# Side-chain variants of a minibinder against dihydroneopterin aldolase

Target, dihydroneopterin aldolase from Alphaproteobacteria (possibly a single domain): MRLDNVIENALASASGEDVFIYRLEGVKLDVEIGIHDYERGVKQRVLIDVITLVSKQWCGSDDIGTVVDYDYILHGIKALETRQFDLQETLCGTVLDIALEPAVVSAAQVTTRKVDAYADAAAVGLTRFRRKV

Starting binder, 78 residues: NILFFFLFSDDNEYLVIWMEKKDGKDNDDEEELEKLLQQLFKLMAEAALTGKDSKKFKKKKRKLIKKLKAVFKKIKKQ

The two are predicted to dock like this:
């Protein structure tokens, strides 16, 4: 699913505060995933998209403490390469937890795509959205 | 060309499982499903930014989920 500028502008207007939507798309992860015997010990390619919603005011400073940057998401995803996952839901949820860690992130959406799962499918995808309570 | 297998949603989350075919063709029902999912994202994002769970939000979400399920059934039969 793609978010366009019309949706972004509508969200900013509805909230009455500055709203930022950050997108990180096409992150490649080679990871052990799946429950079948032939999937054990074999890394599969997963493509990951992350969208974050930032509801807090940007202070206009170049300080790392006042800017949401994507390095923590990329670092967190890369660290998953050494893990084994049974379910795509768990992988997707783990990335979602990473994306939601900063207090300034109000919600996130993560899409994971297994691109080598079936010969006649371009992808088996899972998209999760979560907002903080 | 996208196939949708499963949709779950509650007040704070949604989860969609889908598959993209290599040689499938787009049709009007798949386009409508994508539009409805974008509307679901917008609605949930607005709730995240405002912190409100009004009767109006819950009513809109219920209607949207019903439409999504109806379109999903149509695609599944194809």
């Amino acid at each position: 699913m793609r978010l366009d500028n019309v949706i972004e502008n509508a969200l900013a207007s509805a909230s009455g505060e500055d709203v930022f939507i950050y997108r990180l798309e096409g992150v490649k992860l080679d990871v052990e995933i799946g429950i079948h015997d032939y999937e054990r010990g074999v890394k599969q390619r997963v493509l990951i998209d992350v969208i974050t919603l930032v509801s807090k005011q940007w202070c206009g400073s170049d300080d790392i403490g006042t800017v949401v940057d994507y390095d923590y998401i990329l670092h967190g995803i890369k660290a998953l390469e050494t893990r084994q996952f049974d379910l795509q839901e768990t992988l997707c949820g783990t990335v979602l937890d990473i994306a939601l860690e900063p207090a300034v992130v109000s919600a996130a959406q993560v899409t994971t795509r297994k691109v080598d799962a079936y010969a006649d499918a371009a992808a088996v995808g899972l998209t999760r959205f979560r907002r903080k309570v | 060309n996208i196939l949708f297998f499963f949709l779950f949603s509650d007040d704070n989350e949604y989860l969609v499982i889908w598959m993209e075919k290599k040689d499938g063709k787009d049709n009007d029902d798949e386009e409508e499903l994508e539009k409805l999912l974008q509307q679901l994202f917008k609605l949930m994002a607005e709730a995240a930014l405002t912190g409100k769970d009004s009767k109006k939000f819950k009513k809109k979400k219920r209607k949207l989920i019903k439409k999504l399920k109806a379109v999903f059934k149509k695609i599944k039969k194809q």

The site combined a target strand with a neighbouring helix. The binder's second strand paired through backbone hydrogen bonds with the target segment from A122 to R131. The binder's first helix lay across target L3, I7, L11 and F129.

Nothing here was assayed: the structures were predicted, and each outcome reflects a computed assessment of the interface. Every variant was built on the best design so far, termed the incumbent, and compared with it.

## The first helix

The first variant combined F41->L and E46->A. Binder F41 had nestled among target L3, I7, Q109 and F129, while E46 had rested against L11. The pair was predicted to impair binding greatly and was discarded. L41 reached only L3 and V6, and A46 just grazed A10. Leucine may be too small to bridge the target's helix and sheet as the ring had, although the two mutations could not be assessed separately.

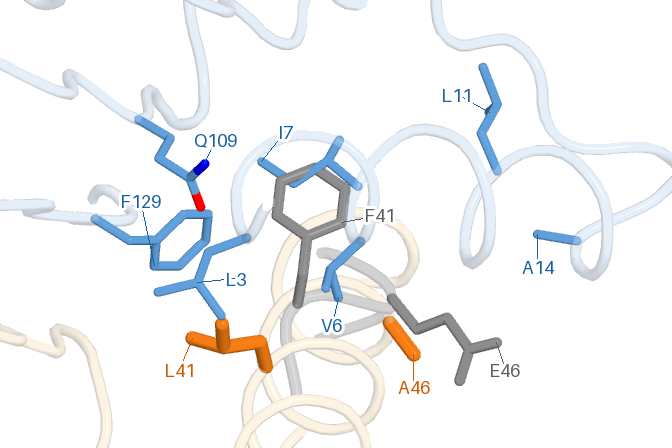
F41->L and E46->A near target L3, I7, L11, Q109 and F129, with old side chains in gray, new ones in orange and target residues in blue. Throughout, dashed lines are the polar contacts of just the one model drawn; the text counts only contacts that most of the models share.

F41->V was then paired with A48->T, which replaced a methyl group lying against target R131. The modelled interaction became much weaker. V41 touched V6 and I7 but neither Q109 nor F129, and T48 met S106 as well as R131. Binder E46 also parted from L11. A hollow at position 41 and crowding at position 48 were both plausible causes.

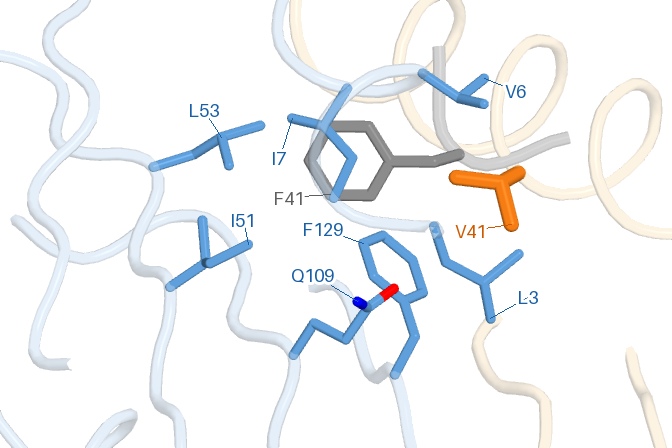
F41->V among target L3, V6, I7, Q109 and F129.

## The paired strand and its surroundings

Y14->F removed the hydroxyl from a binder tyrosine that hydrogen-bonded to target Q109, leaned on F129 and paired with the F129 backbone. This variant ranked worse, and the starting design remained the incumbent. The phenylalanine preserved both interactions with F129 but could not bond to Q109. The hydroxyl therefore appeared to matter, perhaps by satisfying a polar group partly enclosed in the interface.

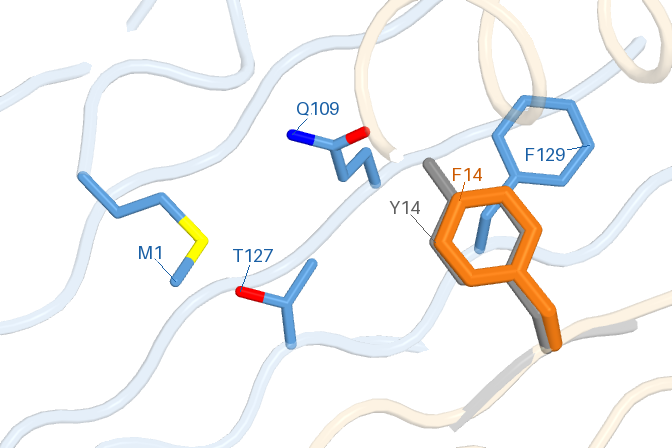
Y14->F beside target Q109, T127 and F129.

E13->A and I17->D were introduced together. Binder E13 had formed a salt bridge with target R128 and lain against R130, and I17 had contacted L126. By the model, the result was less likely to bind, and it was not retained. A13 had no salt bridge, while D17 brought a negative charge close to target E89. Binder A45, E46 and L49 also lost touch with L11. Either the missing attraction or the added repulsion could have been responsible.

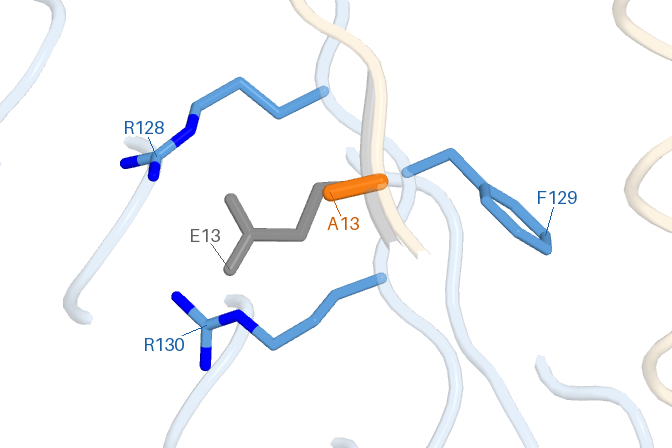
E13->A alongside target R128, F129 and R130.

L15->D placed a carboxylate where the binder's leucine had lain along target R128. Predicted binding was essentially unchanged, so the incumbent stood. D15 stayed against R128 and formed a salt bridge with it, but binder I17 lost its contact with L126. The new charge pair may simply have offset the loss of nonpolar contact. An exposed salt bridge often adds little, since both partners are already well solvated.

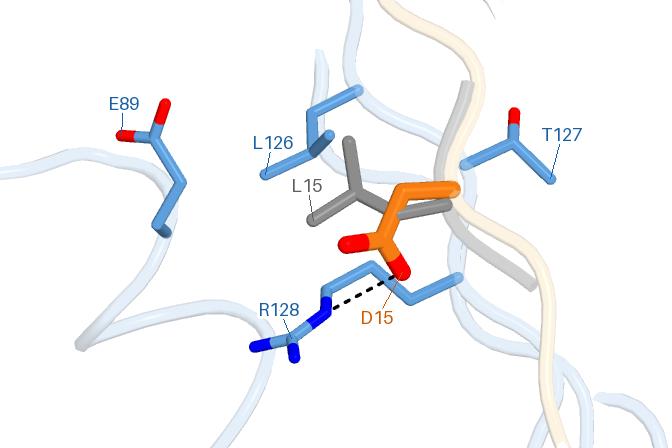
L15->D with target E89, L126 and R128.

The next variant carried Y14->R and Q38->N. Y14 had engaged target Q109 and F129, and Q38, in the binder's first helix, had hydrogen-bonded to the backbone of target R2. It ranked far worse and was rejected. The complex could not be modelled reliably, so no new contacts could be assigned. A flexible, charged arginine would be expected to substitute poorly for the tyrosine ring, but the shortening of Q38 may also have contributed.

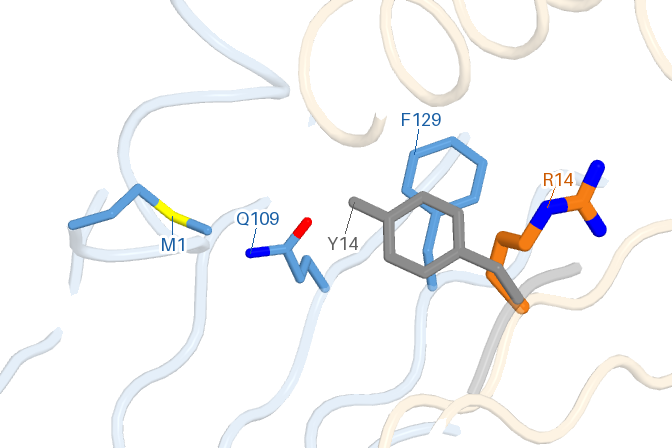
Y14->R in the vicinity of target M1, Q109 and F129.

W18->F altered a binder strand residue whose indole covered target T111, R113 and G125 and hydrogen-bonded to T127. The mutation was predicted to improve binding, and this variant became the incumbent. F18 retained the contacts with T111, R113 and G125, including the backbone bond to G125, and gained one with L126. The bond to T127 was lost and evidently dispensable. The smaller ring probably sat more comfortably on the sheet, where glycine, lacking a side chain, leaves a shallow recess.

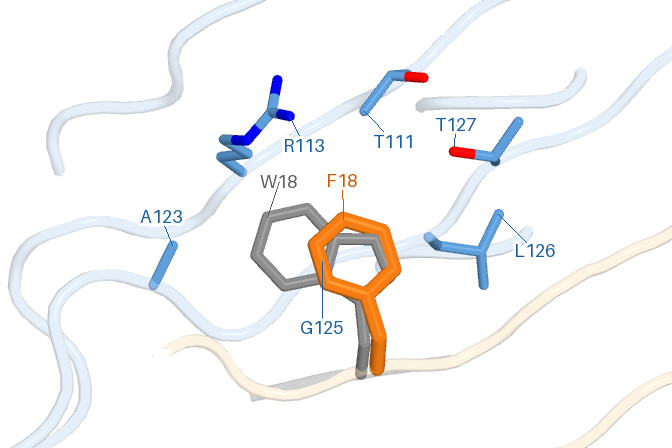
W18->F over target T111, R113, G125, L126 and T127.

Y14->F was repeated in the F18 background, again at the tyrosine that linked target Q109 and F129. The modelled interaction was far weaker, and Y14 was kept. Besides the hydrogen bond to Q109, the binder's helix lost the contacts of F41 with Q109, A45 with L11 and Q38 with the R2 backbone. Q38 and F41 now touched target V6. This suggested that the hydroxyl also helped to keep the neighbouring helix seated.

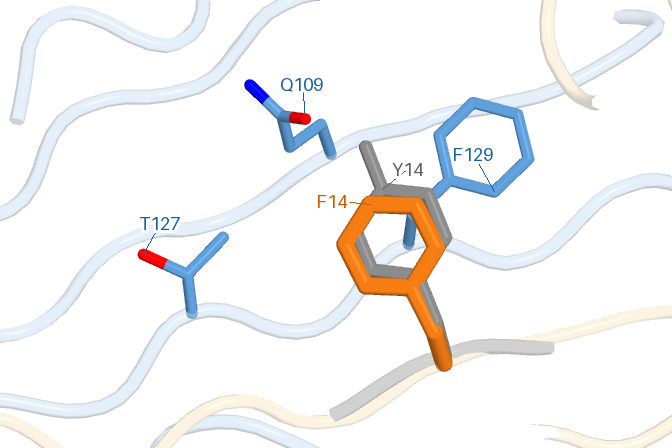
Y14->F in the F18 background, with target Q109, T127 and F129.

## The two ends of the paired strand

K22->F lay in the binder loop just beyond the strand. The lysine had stretched along target D120, A121 and A122 and hydrogen-bonded to the backbone of A119. The variant ranked about level with the incumbent and was not adopted. F22 covered the same stretch without the hydrogen bond, implying that this peripheral position could accept quite different large side chains.

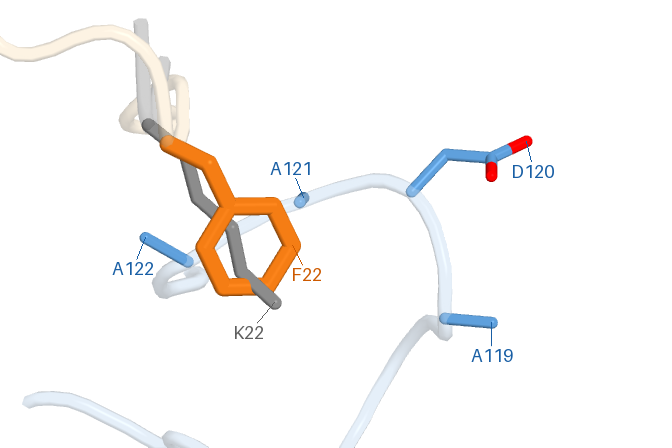
K22->F against the target segment A119 to A122.

Toward the strand's other end, Y14->F was combined with L15->Q, changing the binder residues that contacted target Q109 and F129, and R128, respectively. The combination was less likely to bind, according to the model, and was set aside. Q15 touched L126 and R128 and hydrogen-bonded to the latter. However, F14 again lacked the Q109 bond, and binder I17 and D53 lost their links to L126 and R131. The penalty was milder than for Y14->F alone in this background, so glutamine may have compensated in part.

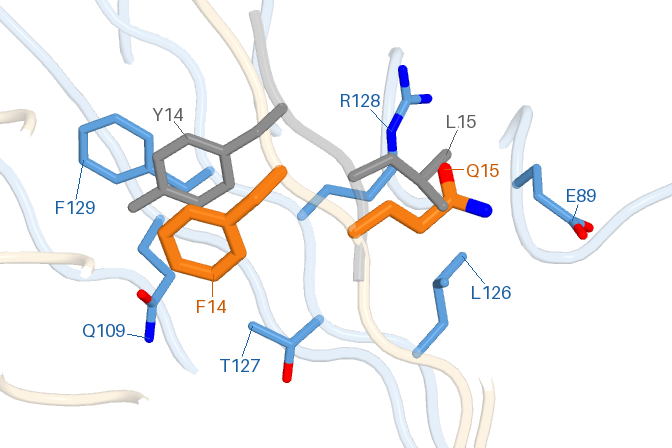
Y14->F and L15->Q with target Q109, L126, R128 and F129.

## The first helix, from Q38 to A48

A48->V enlarged the binder alanine adjoining target R131. This single mutation was predicted to impair binding severely and was dropped. V48 still touched R131 and additionally reached L53, so the contacts alone did not explain the decline. A β-branched side chain may be too bulky where the helix approaches the sheet, and it also favors helical structure less than alanine does. Both ideas fitted the earlier variant containing T48.

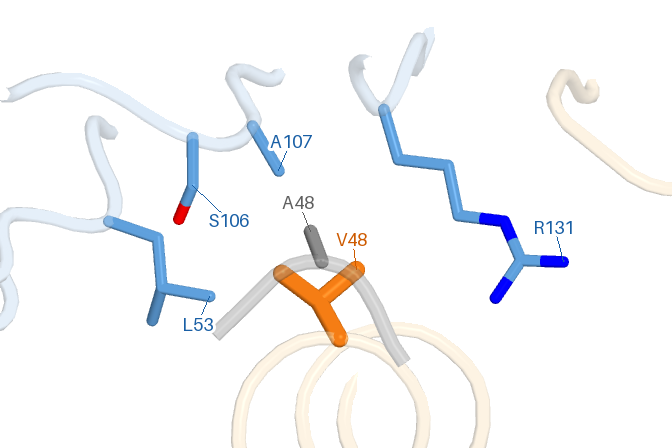
A48->V amid target L53, S106, A107 and R131.

A48->V was also tested with Q38->E. In the incumbent, A48 abutted target R131, while Q38 touched I7 and bonded to the R2 backbone. The double mutant ranked far worse. E38 kept a bond to R2 and contacted M1, V48 met A107 and R131, and binder A45 lost L11. Because valine had caused a large decline by itself, the result showed little about glutamate beyond its failure to rescue the design.

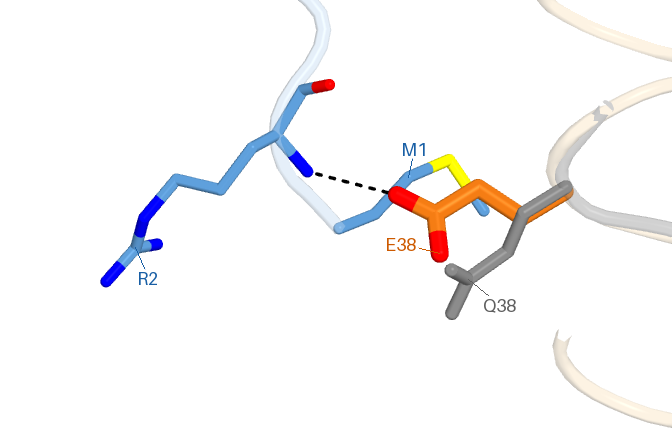
Q38->E near target M1 and R2, with the old binder superposed on the new pose.

E46->K reversed the charge of the binder residue resting on target L11. The modelled interaction weakened, and the glutamate was retained. K46 scarcely reached L11, and no new repulsive pair was evident. Reduced cover of this leucine may account for the result, as A46 had also lost that contact, though a broader effect of charge could not be excluded.

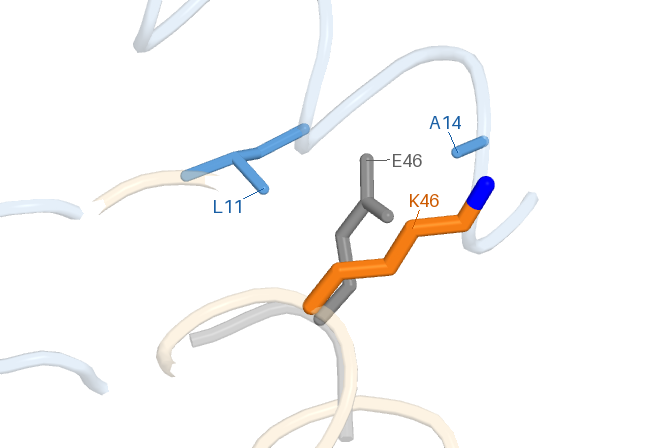
E46->K next to target L11 and A14.

## The binder's strands and the target's strand and loop

S9->I and K21->M were made together. S9, in the binder's first strand, had no persistent target contact, and K21, at the end of the second, only brushed target A122. By the model this variant was more likely to bind, and it became the incumbent with both mutations.

I9 remained clear of the target, whereas M21 settled against D120. Binder K22 gained contact with A119 and a backbone hydrogen bond to D120, extending the pairing. In exchange, binder D11, F18 and M19 lost contacts with R131, R113 and V124, respectively. Methionine may have secured the end of the strand, and isoleucine, a good sheet former, may have stabilized the binder's fold. Neither was tested alone.

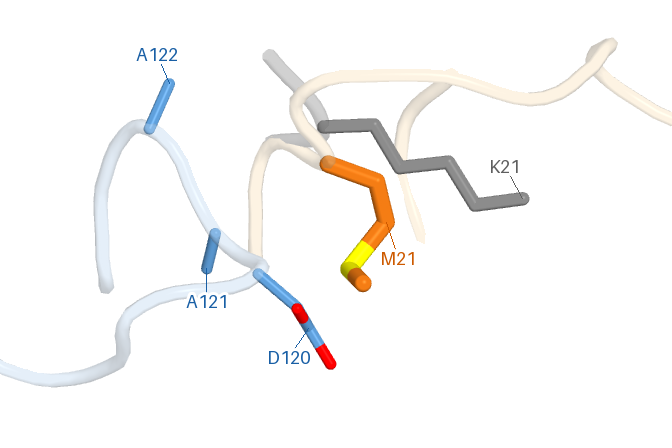
K21->M beside target D120, A121 and A122.

Y14->H was next paired with E20->M. Binder Y14 still engaged target Q109 and F129, while E20 formed a salt bridge with R113 and backbone bonds with A122 and A123. The pair was predicted to impair binding greatly and was not carried forward. No dependable arrangement of the complex emerged. Histidine was probably too short to reproduce the tyrosine's bond, and methionine could not form the salt bridge, but their separate effects were unknown.

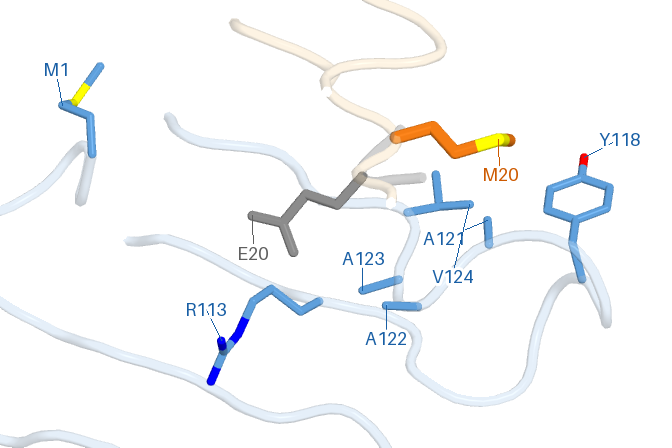
E20->M near target R113, A121, A122 and A123.

L15->P replaced a leucine that, in this incumbent, contacted target E89, L126 and R128. The variant ranked far worse, and the model could not place the binder with any certainty. Proline lacks an amide hydrogen and restricts the backbone, so it probably distorted the pairing strand. This would explain why a position that had tolerated aspartate did not tolerate proline.

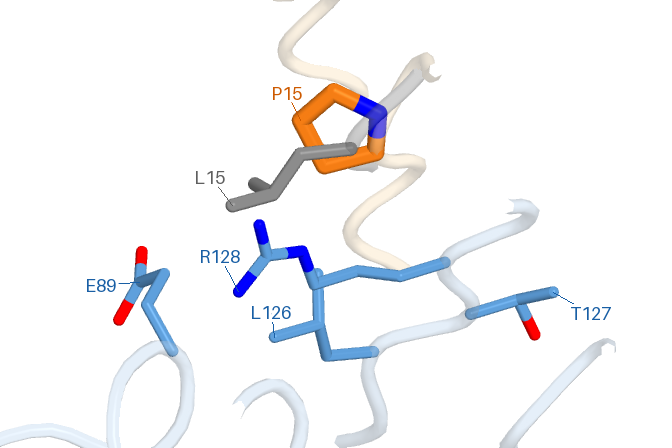
L15->P with target E89, L126, T127 and R128.

## The resulting interface

The best design carried S9->I, W18->F and K21->M. It ranked better than the starting design, and its interface was predicted with confidence.

Final sequence: NILFFFLFIDDNEYLVIFMEMKDGKDNDDEEELEKLLQQLFKLMAEAALTGKDSKKFKKKKRKLIKKLKAVFKKIKKQ

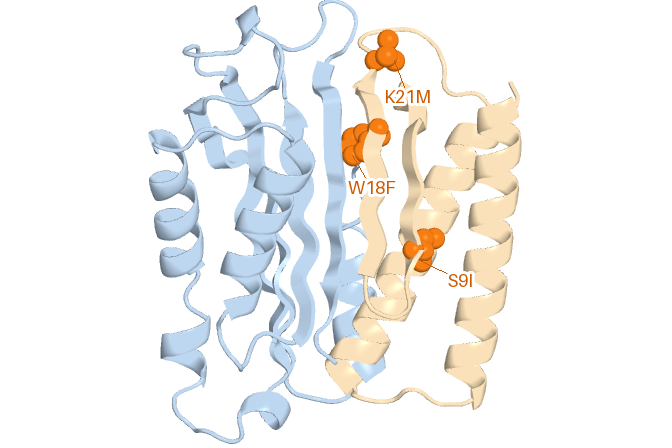
The final complex, with the target in pale blue, the binder in pale orange and side chains that differ from the start as orange spheres.

The predictions favored an unbroken binder strand paired with the target from D120 to R131. The clearest side-chain requirement was tyrosine at binder position 14, with its ring on target F129 and its hydroxyl bonded to Q109. At position 18, over target T111 and G125, phenylalanine was preferred to tryptophan. I9 and M21 were favored as a pair, whereas positions 15 and 22 allowed some changes of chemistry.

On the binder's helix, the predictions favored a small alanine at position 48 beside target R131, and glutamate over lysine at position 46 against L11. Evidence from double mutants also supported keeping the F41 ring between target I7 and F129, and acidic residues at positions 13 and 20 near the target's arginines. The changes to avoid, by the model, were loss of the Y14 hydroxyl, β-branching at position 48, proline within the paired strand and, less certainly, a negative charge at position 17 near target E89.